# Shaping a minibinder for a cyclic nucleotide-binding protein

The target is a cyclic nucleotide-binding protein from Listeriaceae, or possibly one domain of it: MTTITKDIDLQQILMQYHENNKYSSSMHVVNVKKGDCIWDFSSKSDMCLFNLEGIVYFEERIAVPAKEKSMLNAFLLFKNQSCDLDWLSIDENAEKKLIALSESKIMLVNKTFLNRQLENMSRSSEKYHIKSQQEMFKQLYQIKSYWMLLPAEQRVFEVIAWCITSSNTGILPNCITQEILAKLSNSSREYVNLILSKFKKQGIISLKPIVITKVI

The starting design is a 94-residue minibinder: MSKEQKNRIAKRHAYANAKALRDQAEYLVNVMKEKPKTKKNKKALKLTEKALKRFDNYLKQMKKAKAFQEAFKIYRKIDKGMEELKDEYHKILN

This is the structural model for those sequences.
């Protein structure tokens, strides 16, 4: 008697399959502790990740000879976001990590299976999933392209604002440390510390916890 | 960076998150339009259409807000409204 309500939440429909032990060869749900590796990228990534709970961190370290700073491709996935794992990486040969920053619940779904299930549900559900994936790809591209063009101070503020608004709490989650902010903003940890002090003196943020204060 | 620039950046992020929720409500409208026109389905459709209009009005208010904190409060109203919509939708269709 609840099948109609499941049309409005693809995540819950797929979770029902899991709870009824259906399709275990095509999808699975894992509960991970803080710091756990969610995916090791040793095999081809033919999966779509649904973040059911927690904050998930991706990084890719690209070796750049003769450069002083490392090249990082880093991203966060917040609760209720989904992303094709192939879209996270730009260098198939680079060392990659997908880890939980906090206690997390993650659903991994084979993309071919997901598409077949969407075709069997509703045309609107399929279109919405495709649109959601396109918007996630645009976000990945805009953040990476846009951040590369910004001065470091602005990159740090963009990351803070993104994290605060995406977590829906008004507070920067504790698991997003200054080290994580540095990786996401392509800055050093030391520089992030200096910039946070500057923002506090300017009245833009308060610390412990990090909150964007009233501006204007 | 000026305070005005930081405010604009933070509001942009809040607006993007709010628009994603509004787009989810639009998706629900489209789903309900595809269903048979039973009494329950008509009631659920009207509920979701009303919520979509309300969220569109909130987005307009967010654009007019001067301060990020004001815009963020409006975003939280959309977030709460979406949770309420899901609850009411469930009650109608069960």
């Amino acid at each position: 008697m609840t099948t109609i309500t499941k049309d409005i939440d693809l995540q819950q429909i797929l979770m029902q399959y899991h709870e009824n032990n259906k399709y275990s060869s095509s999808m699975h749900v894992v509960n991970v502790k803080k710091g756990d590796c969610i995916w090791d990228f040793s095999s081809k990534s033919d999966m779509c990740l649904f973040n059911l709970e927690g904050i998930v961190y991706f990084e890719e370290r690209i070796a750049v000879p003769a450069k002083e700073k490392s090249m990082l491709n880093a991203f966060l996935l917040f609760k209720n976001q989904s992303c094709d794992l192939d879209w996270l990486s730009i260098d198939e040969n680079a060392e990659k990590k997908l880890i939980a920053l906090s206690e997390s619940k993650i659903m991994l779904v084979n993309k071919t299976f997901l598409n077949r299930q969407l075709e069997n549900m509703s045309r609107s559900s399929e279109k919405y999933h495709i649109k959601s994936q396109q918007e996630m790809f645009k976000q990945l591209y805009q953040i990476k392209s846009y951040w590369m063009l910004l001065p470091a101070e602005q990159r740090v503020f963009e990351v803070i604002a993104w994290c605060i608004t995406s977590s829906n709490t008004g507070i920067l989650p504790n698991c997003i440390t200054q080290e994580i902010l540095a990786k996401l903003s392509n800055s050093s940890r030391e520089y992030v510390n200096l910039i946070l002090s500057k923002f506090k003196k300017q009245g833009i943020i308060s610390l412990k916890p990090i909150v964007i204060t009233k501006v204007i | 960076m000026s305070k005005e620039q930081k405010n604009r950046i933070a509001k942009r992020h809040a607006y993007a998150n709010a628009k994603a929720l509004r787009d989810q409500a639009e998706y629900l409208v489209n789903v309900m339009k595809e269903k048979p026109k039973t009494k329950k389905n008509k009631k659920a459709l009207k509920l979701t259409e009303k919520a979509l209009k309300r969220f569109d009005n909130y987005l307009k208010q967010m654009k007019k807000a001067k301060a990020f904190q004001e815009a963020f409060k409006i975003y939280r109203k959309i977030d709460k409204g979406m949770e309420e919509l899901k609850d009411e939708y469930h009650k109608i269709l069960n």

The binder's first helix runs from a target patch around Phe157, Glu158 and Thr165 to another around Ser124 and Tyr128. Its third helix meets the target loops carrying Asn168 and Ile212, then reaches the target's N-terminal segment.

All structures here are predicted, and every binding outcome is computed from their interfaces rather than measured. Each round tests one binder replacement against the reference, meaning the best design so far.

## Helix 1 near target Glu158 and Thr165

Round 1 tries Arg12→Asn, replacing an arginine that forms a salt bridge with target Glu158. The score is essentially unchanged, and the starting design stays as the reference. Asn12 makes no lasting contact, so the bridge appears dispensable, perhaps because binder His13 also hydrogen bonds to Glu158.

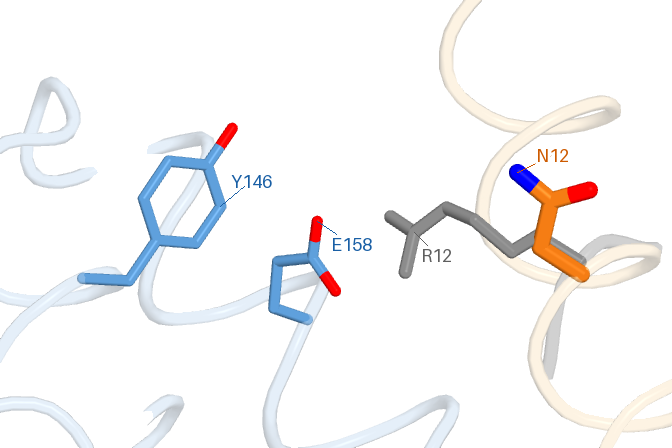
Arg12→Asn near target Tyr146 and Glu158, with the old side chain in gray, the new one in orange and target residues in blue. These views use one predicted model apiece and draw its polar contacts as dashes; the text counts only contacts that most of the models share.

In round 2, Asn17→Tyr replaces an amide that hydrogen bonds to target Thr165, including its backbone. The modelled interface deteriorates sharply. The binder adopts a different pose, with Tyr17 against target Met136, Gln139, Leu140 and Ile143. The ring probably cannot fit where the small amide sits.

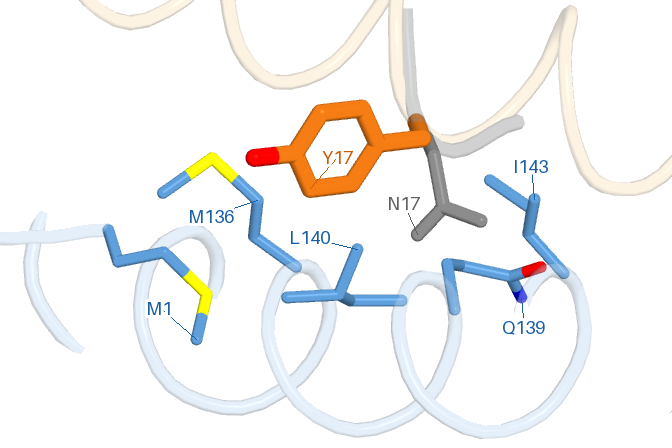
Asn17→Tyr with target Met136, Gln139, Leu140 and Ile143, the old binder superimposed on the new pose.

## Helix 3 near target Ile4 and Asn168

Binder Leu93 rests against target Ile4, and round 3 tests Leu93→Phe. The result is a large predicted loss. The variant cannot be placed reliably on the target, so its contacts are unknown. A rigid ring may be too bulky here, even though it is also hydrophobic.

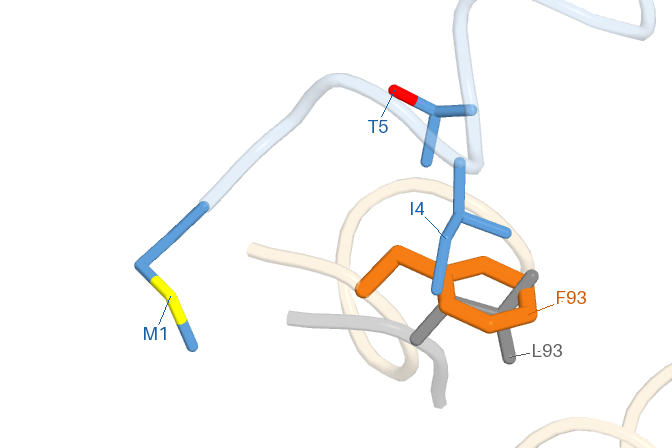
Leu93→Phe overlaid on the reference pose, near target Met1, Ile4 and Thr5.

Round 4 makes Tyr75→Arg, where the tyrosine both lies against target Asn168 and hydrogen bonds to it. The calculation strongly disfavors the replacement, and no dependable pose emerges. Arginine can donate hydrogen bonds, but its flexible, charged side chain may be a poor substitute for an aromatic ring.

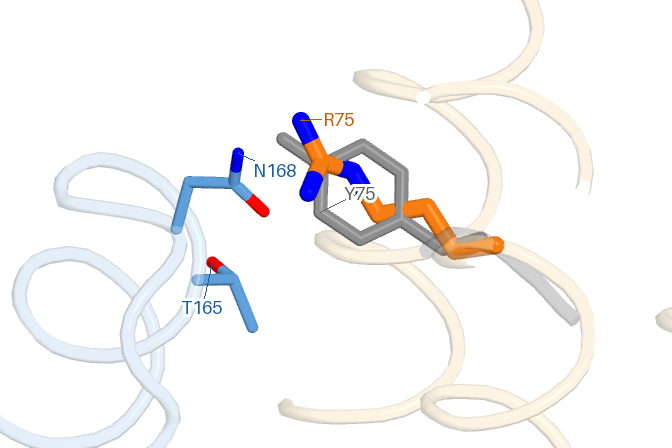
Tyr75→Arg overlaid on the reference pose, beside target Thr165 and Asn168.

Round 5 probes the same contact with target Asn168 through Tyr75→Ser. This variant is far inferior by the score, and its placement is uncertain. Serine keeps a hydroxyl, but probably lacks the reach and packing surface that the ring supplies.

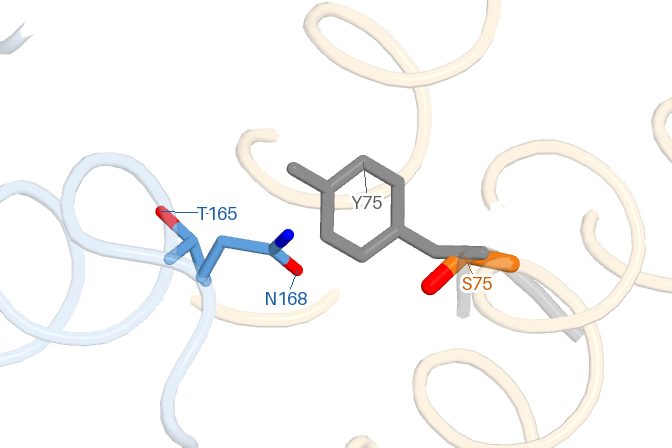
Tyr75→Ser with target Thr165 and Asn168, drawn in the reference pose.

## Helix 1 near target Ser124

Binder Glu34 hydrogen bonds to target Ser124, backbone included. Round 6 tries Glu34→Asn, which is expected to reduce affinity. Asn34 only grazes Ser124, and binder Tyr27 loses contact with target Ile8. The shorter, neutral side chain seems unable to sustain the glutamate's hydrogen bonds.

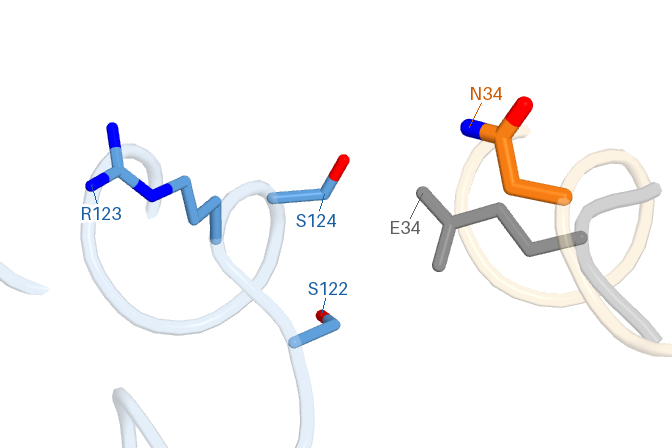
Glu34→Asn beside target Ser122, Arg123 and Ser124.

## Helix 3 and the target loops

Round 7 tests Gln69→Lys. The glutamine hydrogen bonds to the backbone of target Ile212 and sits against Thr213 and Lys214. A large predicted loss follows, with no trustworthy arrangement of the complex. The loop may need a neutral amide, which can both donate and accept hydrogen bonds.

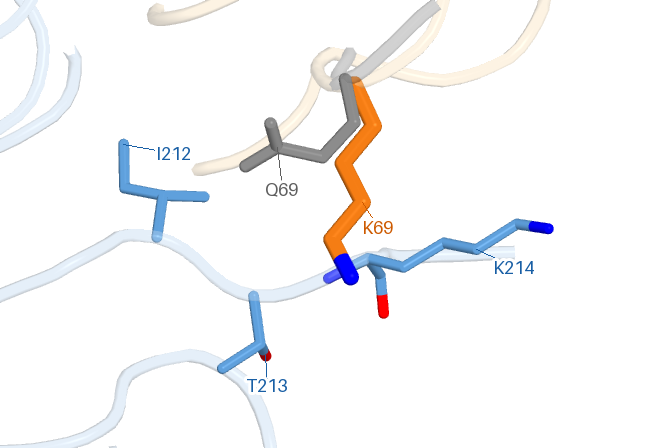
Gln69→Lys overlaid on the reference pose, along target Ile212, Thr213 and Lys214.

In round 8, Arg76→Glu reverses the charge of a residue that only brushes target Asn168 and Thr169. It is heavily disfavored by the calculation, and the binder has no reliable placement. Such faint contacts do not explain so large an effect.

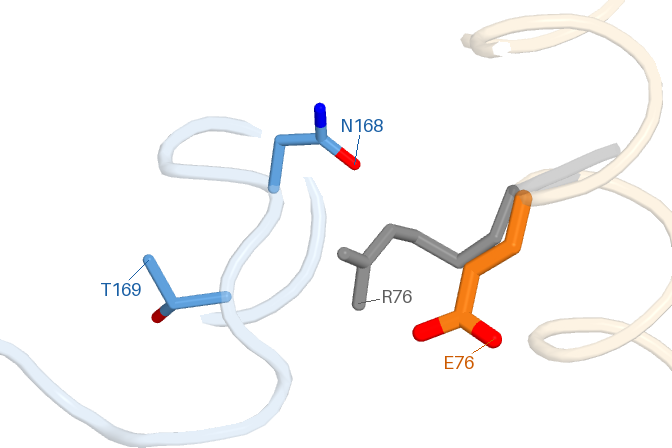
Arg76→Glu near target Asn168 and Thr169, drawn in the reference pose.

## The target's N-terminal segment

Round 9, still working from the starting design, makes Leu21→Asp at a helix 1 position with no consistent target contact. The modelled interface improves greatly, and this variant becomes the reference. Asp21 forms a salt bridge with target Lys6.

The pose also shifts. Binder Met1 gains contacts with target Phe199 and Ile204, binder Lys3 loses contacts, and the binder's own Lys6 gives up its bridge to target Glu153 while meeting Ile212. The new charge pair probably drives the predicted gain, though the shift may contribute.

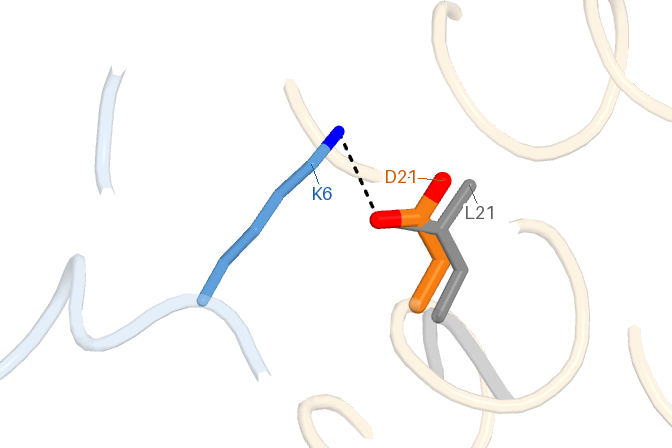
Leu21→Asp beside target Lys6.

Round 10 tries Lys86→Val, where the helix 3 lysine leans on target Ile8. The variant is superior by the score, so the reference now carries both Asp21 and Val86. Valine touches target Ile8 and Gln12, while binder Gln24 reaches target Asp7 and binder Tyr75 gains a hydrogen bond to target Lys6. A compact, nonpolar side chain plausibly suits the neighboring isoleucine better than a long, charged one.

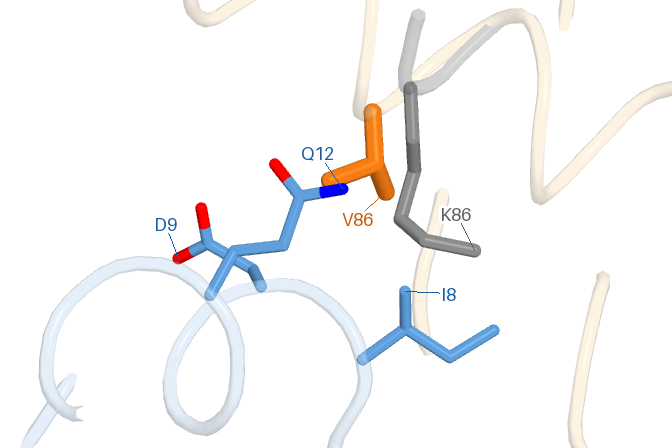
Lys86→Val among target Ile8, Asp9 and Gln12.

## The middle of helix 3

Binder Arg76 now makes only glancing contact with target Asn168, and round 11 tests Arg76→Tyr. The replacement is expected to reduce affinity substantially, and no convincing pose is found. The contacts again offer little explanation, though glutamate and tyrosine both remove a positive charge that might support the fold or longer-range attraction.

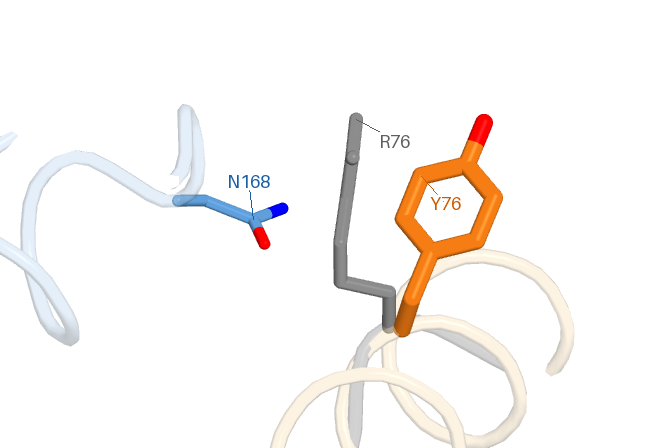
Arg76→Tyr overlaid on the reference pose, near target Asn168.

Round 12 makes Tyr75→Glu, replacing a ring that now hydrogen bonds to target Lys6 and rests on Asn168. The modelled interface deteriorates severely, leaving the pose unresolved. Glutamate could in principle pair with that lysine, but together with arginine and serine, its result suggests that the ring itself matters.

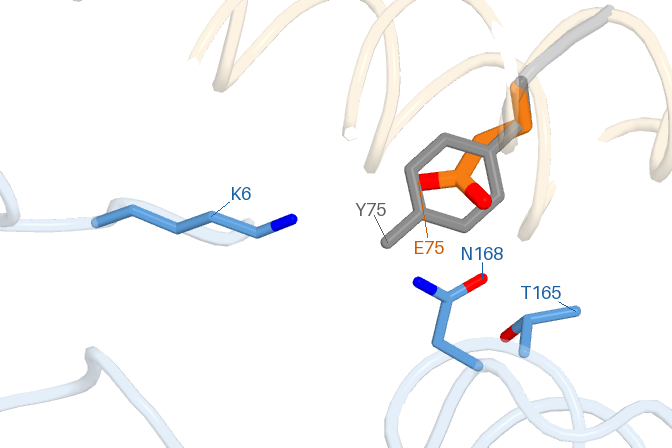
Tyr75→Glu with target Lys6, Thr165 and Asn168, drawn in the reference pose.

## Around target Ser125 and across to the loops

Binder Tyr27 hydrogen bonds to target Asp9 and Ser125 and also lies against Ser124 and Tyr128. Round 13 tries Tyr27→His, which scores about level and is not carried forward. His27 keeps contact with Ser125 and Tyr128 without those hydrogen bonds, suggesting that a smaller ring provides enough packing.

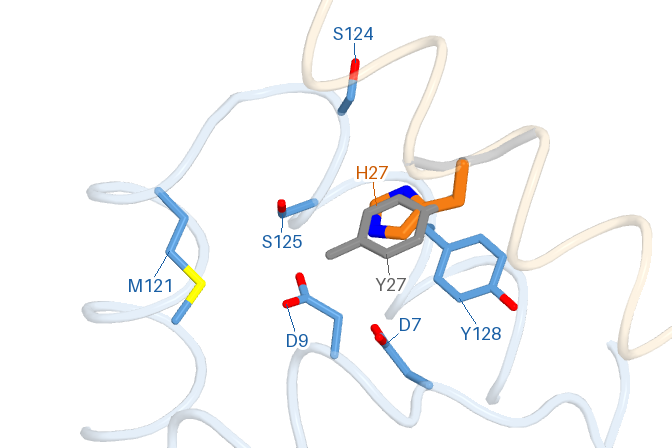
Tyr27→His among target Asp9, Ser124, Ser125 and Tyr128.

Round 14 applies Arg76→Glu to the current reference, whose arginine just skims target Asn168. As before, the predicted loss is large and the placement unreliable. Whatever the arginine contributes, Asp21 and Val86 apparently cannot make up for it.

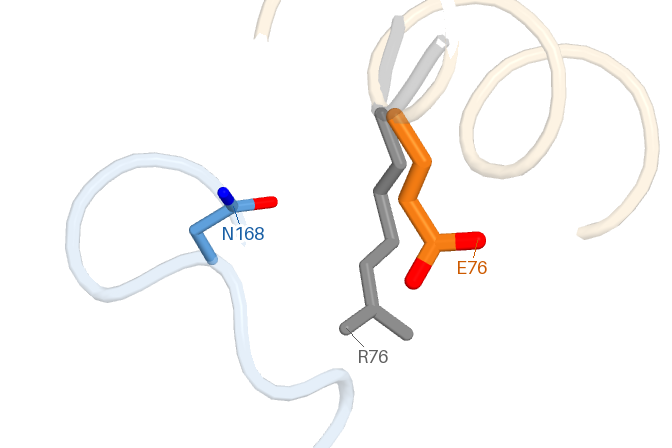
Arg76→Glu overlaid on the reference pose, beside target Asn168.

In round 15, Val31→Ser changes a residue at the fringe of target Ser122, Ser124 and Ser125. The calculation shows no clear preference, so valine stays. Ser31 hydrogen bonds to Ser122, but binder Asn17 loses a hydrogen bond to target Ser166, and binder Tyr27 trades one with target Asp9 for one with Asp7. These changes may roughly cancel.

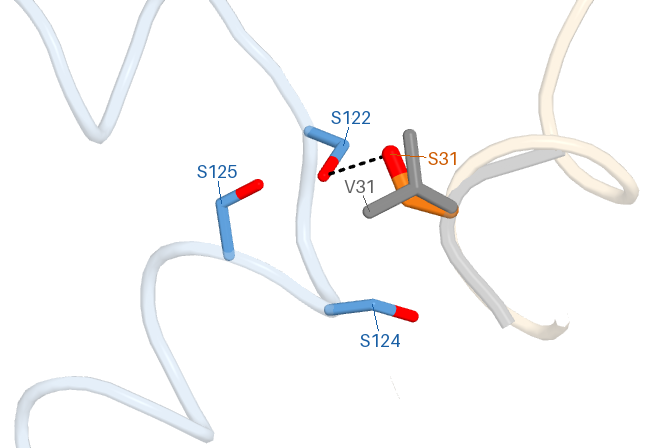
Val31→Ser near target Ser122, Ser124 and Ser125.

Round 16 tests Gln69→Glu, with the glutamine now hydrogen bonding to the backbone of target Ile212 and Thr213 and touching Lys214. The variant is far inferior by the score and has no settled pose. Glutamate has nearly the same shape but cannot donate to a backbone carbonyl. Alongside the lysine result, this points to a need for the amide.

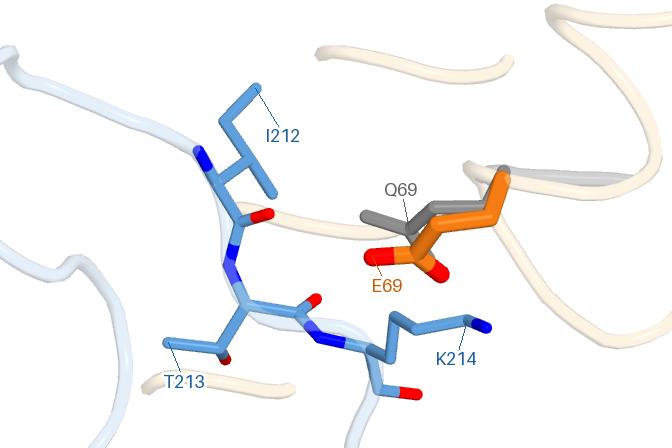
Gln69→Glu along target Ile212, Thr213 and Lys214, drawn in the reference pose.

## The binder's N-terminus

Binder Met1 nestles among target Gln154, Phe157, Phe199 and Ile204. Round 17 makes Met1→Tyr, which is disfavored by the calculation. Tyr1 touches and hydrogen bonds to Gln154 but leaves the three hydrophobic residues, and binder Ala10 loses contact with target Phe157. Flexible methionine probably follows this surface better than a rigid ring.

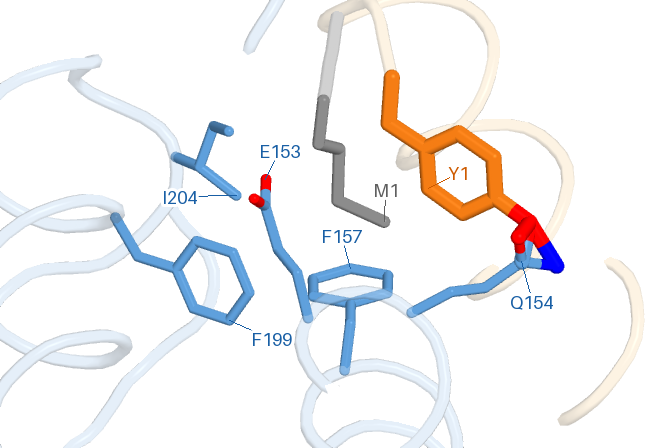
Met1→Tyr with target Gln154, Phe157, Phe199 and Ile204.

## What this target wants from a binder

The best design overall carries Leu21→Asp and Lys86→Val, has a confidently predicted interface, and is far superior to the start by the score: MSKEQKNRIAKRHAYANAKADRDQAEYLVNVMKEKPKTKKNKKALKLTEKALKRFDNYLKQMKKAKAFQEAFKIYRKIDKGMEELVDEYHKILN

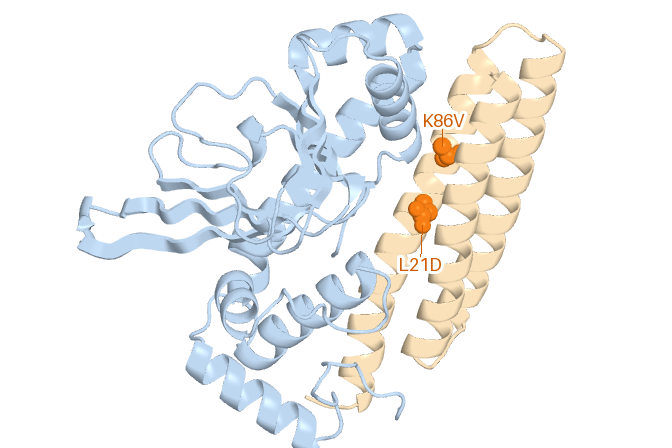
The final complex, with the target in pale blue, the binder in pale orange and the Leu21→Asp and Lys86→Val side chains as orange spheres.

The predictions favor a binder that engages the target's N-terminal segment, with an acidic residue at binder position 21 facing target Lys6 and a compact hydrophobic one at 86 beside target Ile8. They also favor polar side chains of the right length and chemistry: Asn17 at target Thr165, Glu34 at target Ser124, and the neutral amide of Gln69 along the backbone of target Ile212 and Thr213.

Among the residues tested, the calculation prefers aromatic Tyr75 against target Asn168 and flexible Met1 on the hydrophobic patch around target Phe157. It also prefers keeping binder Arg76 and Leu93, although neither has a substantial target contact in the final model.

The replacements to avoid, by these predictions, are bulky rings at binder positions 1, 17 and 93, a shorter neutral residue at 34, either charge at 69, and loss of the ring at 75 or the arginine at 76. Positions 12, 27 and 31 each tolerate the one alternative tried, so a salt bridge or hydrogen bond seen in a model does not by itself imply a predicted gain in affinity.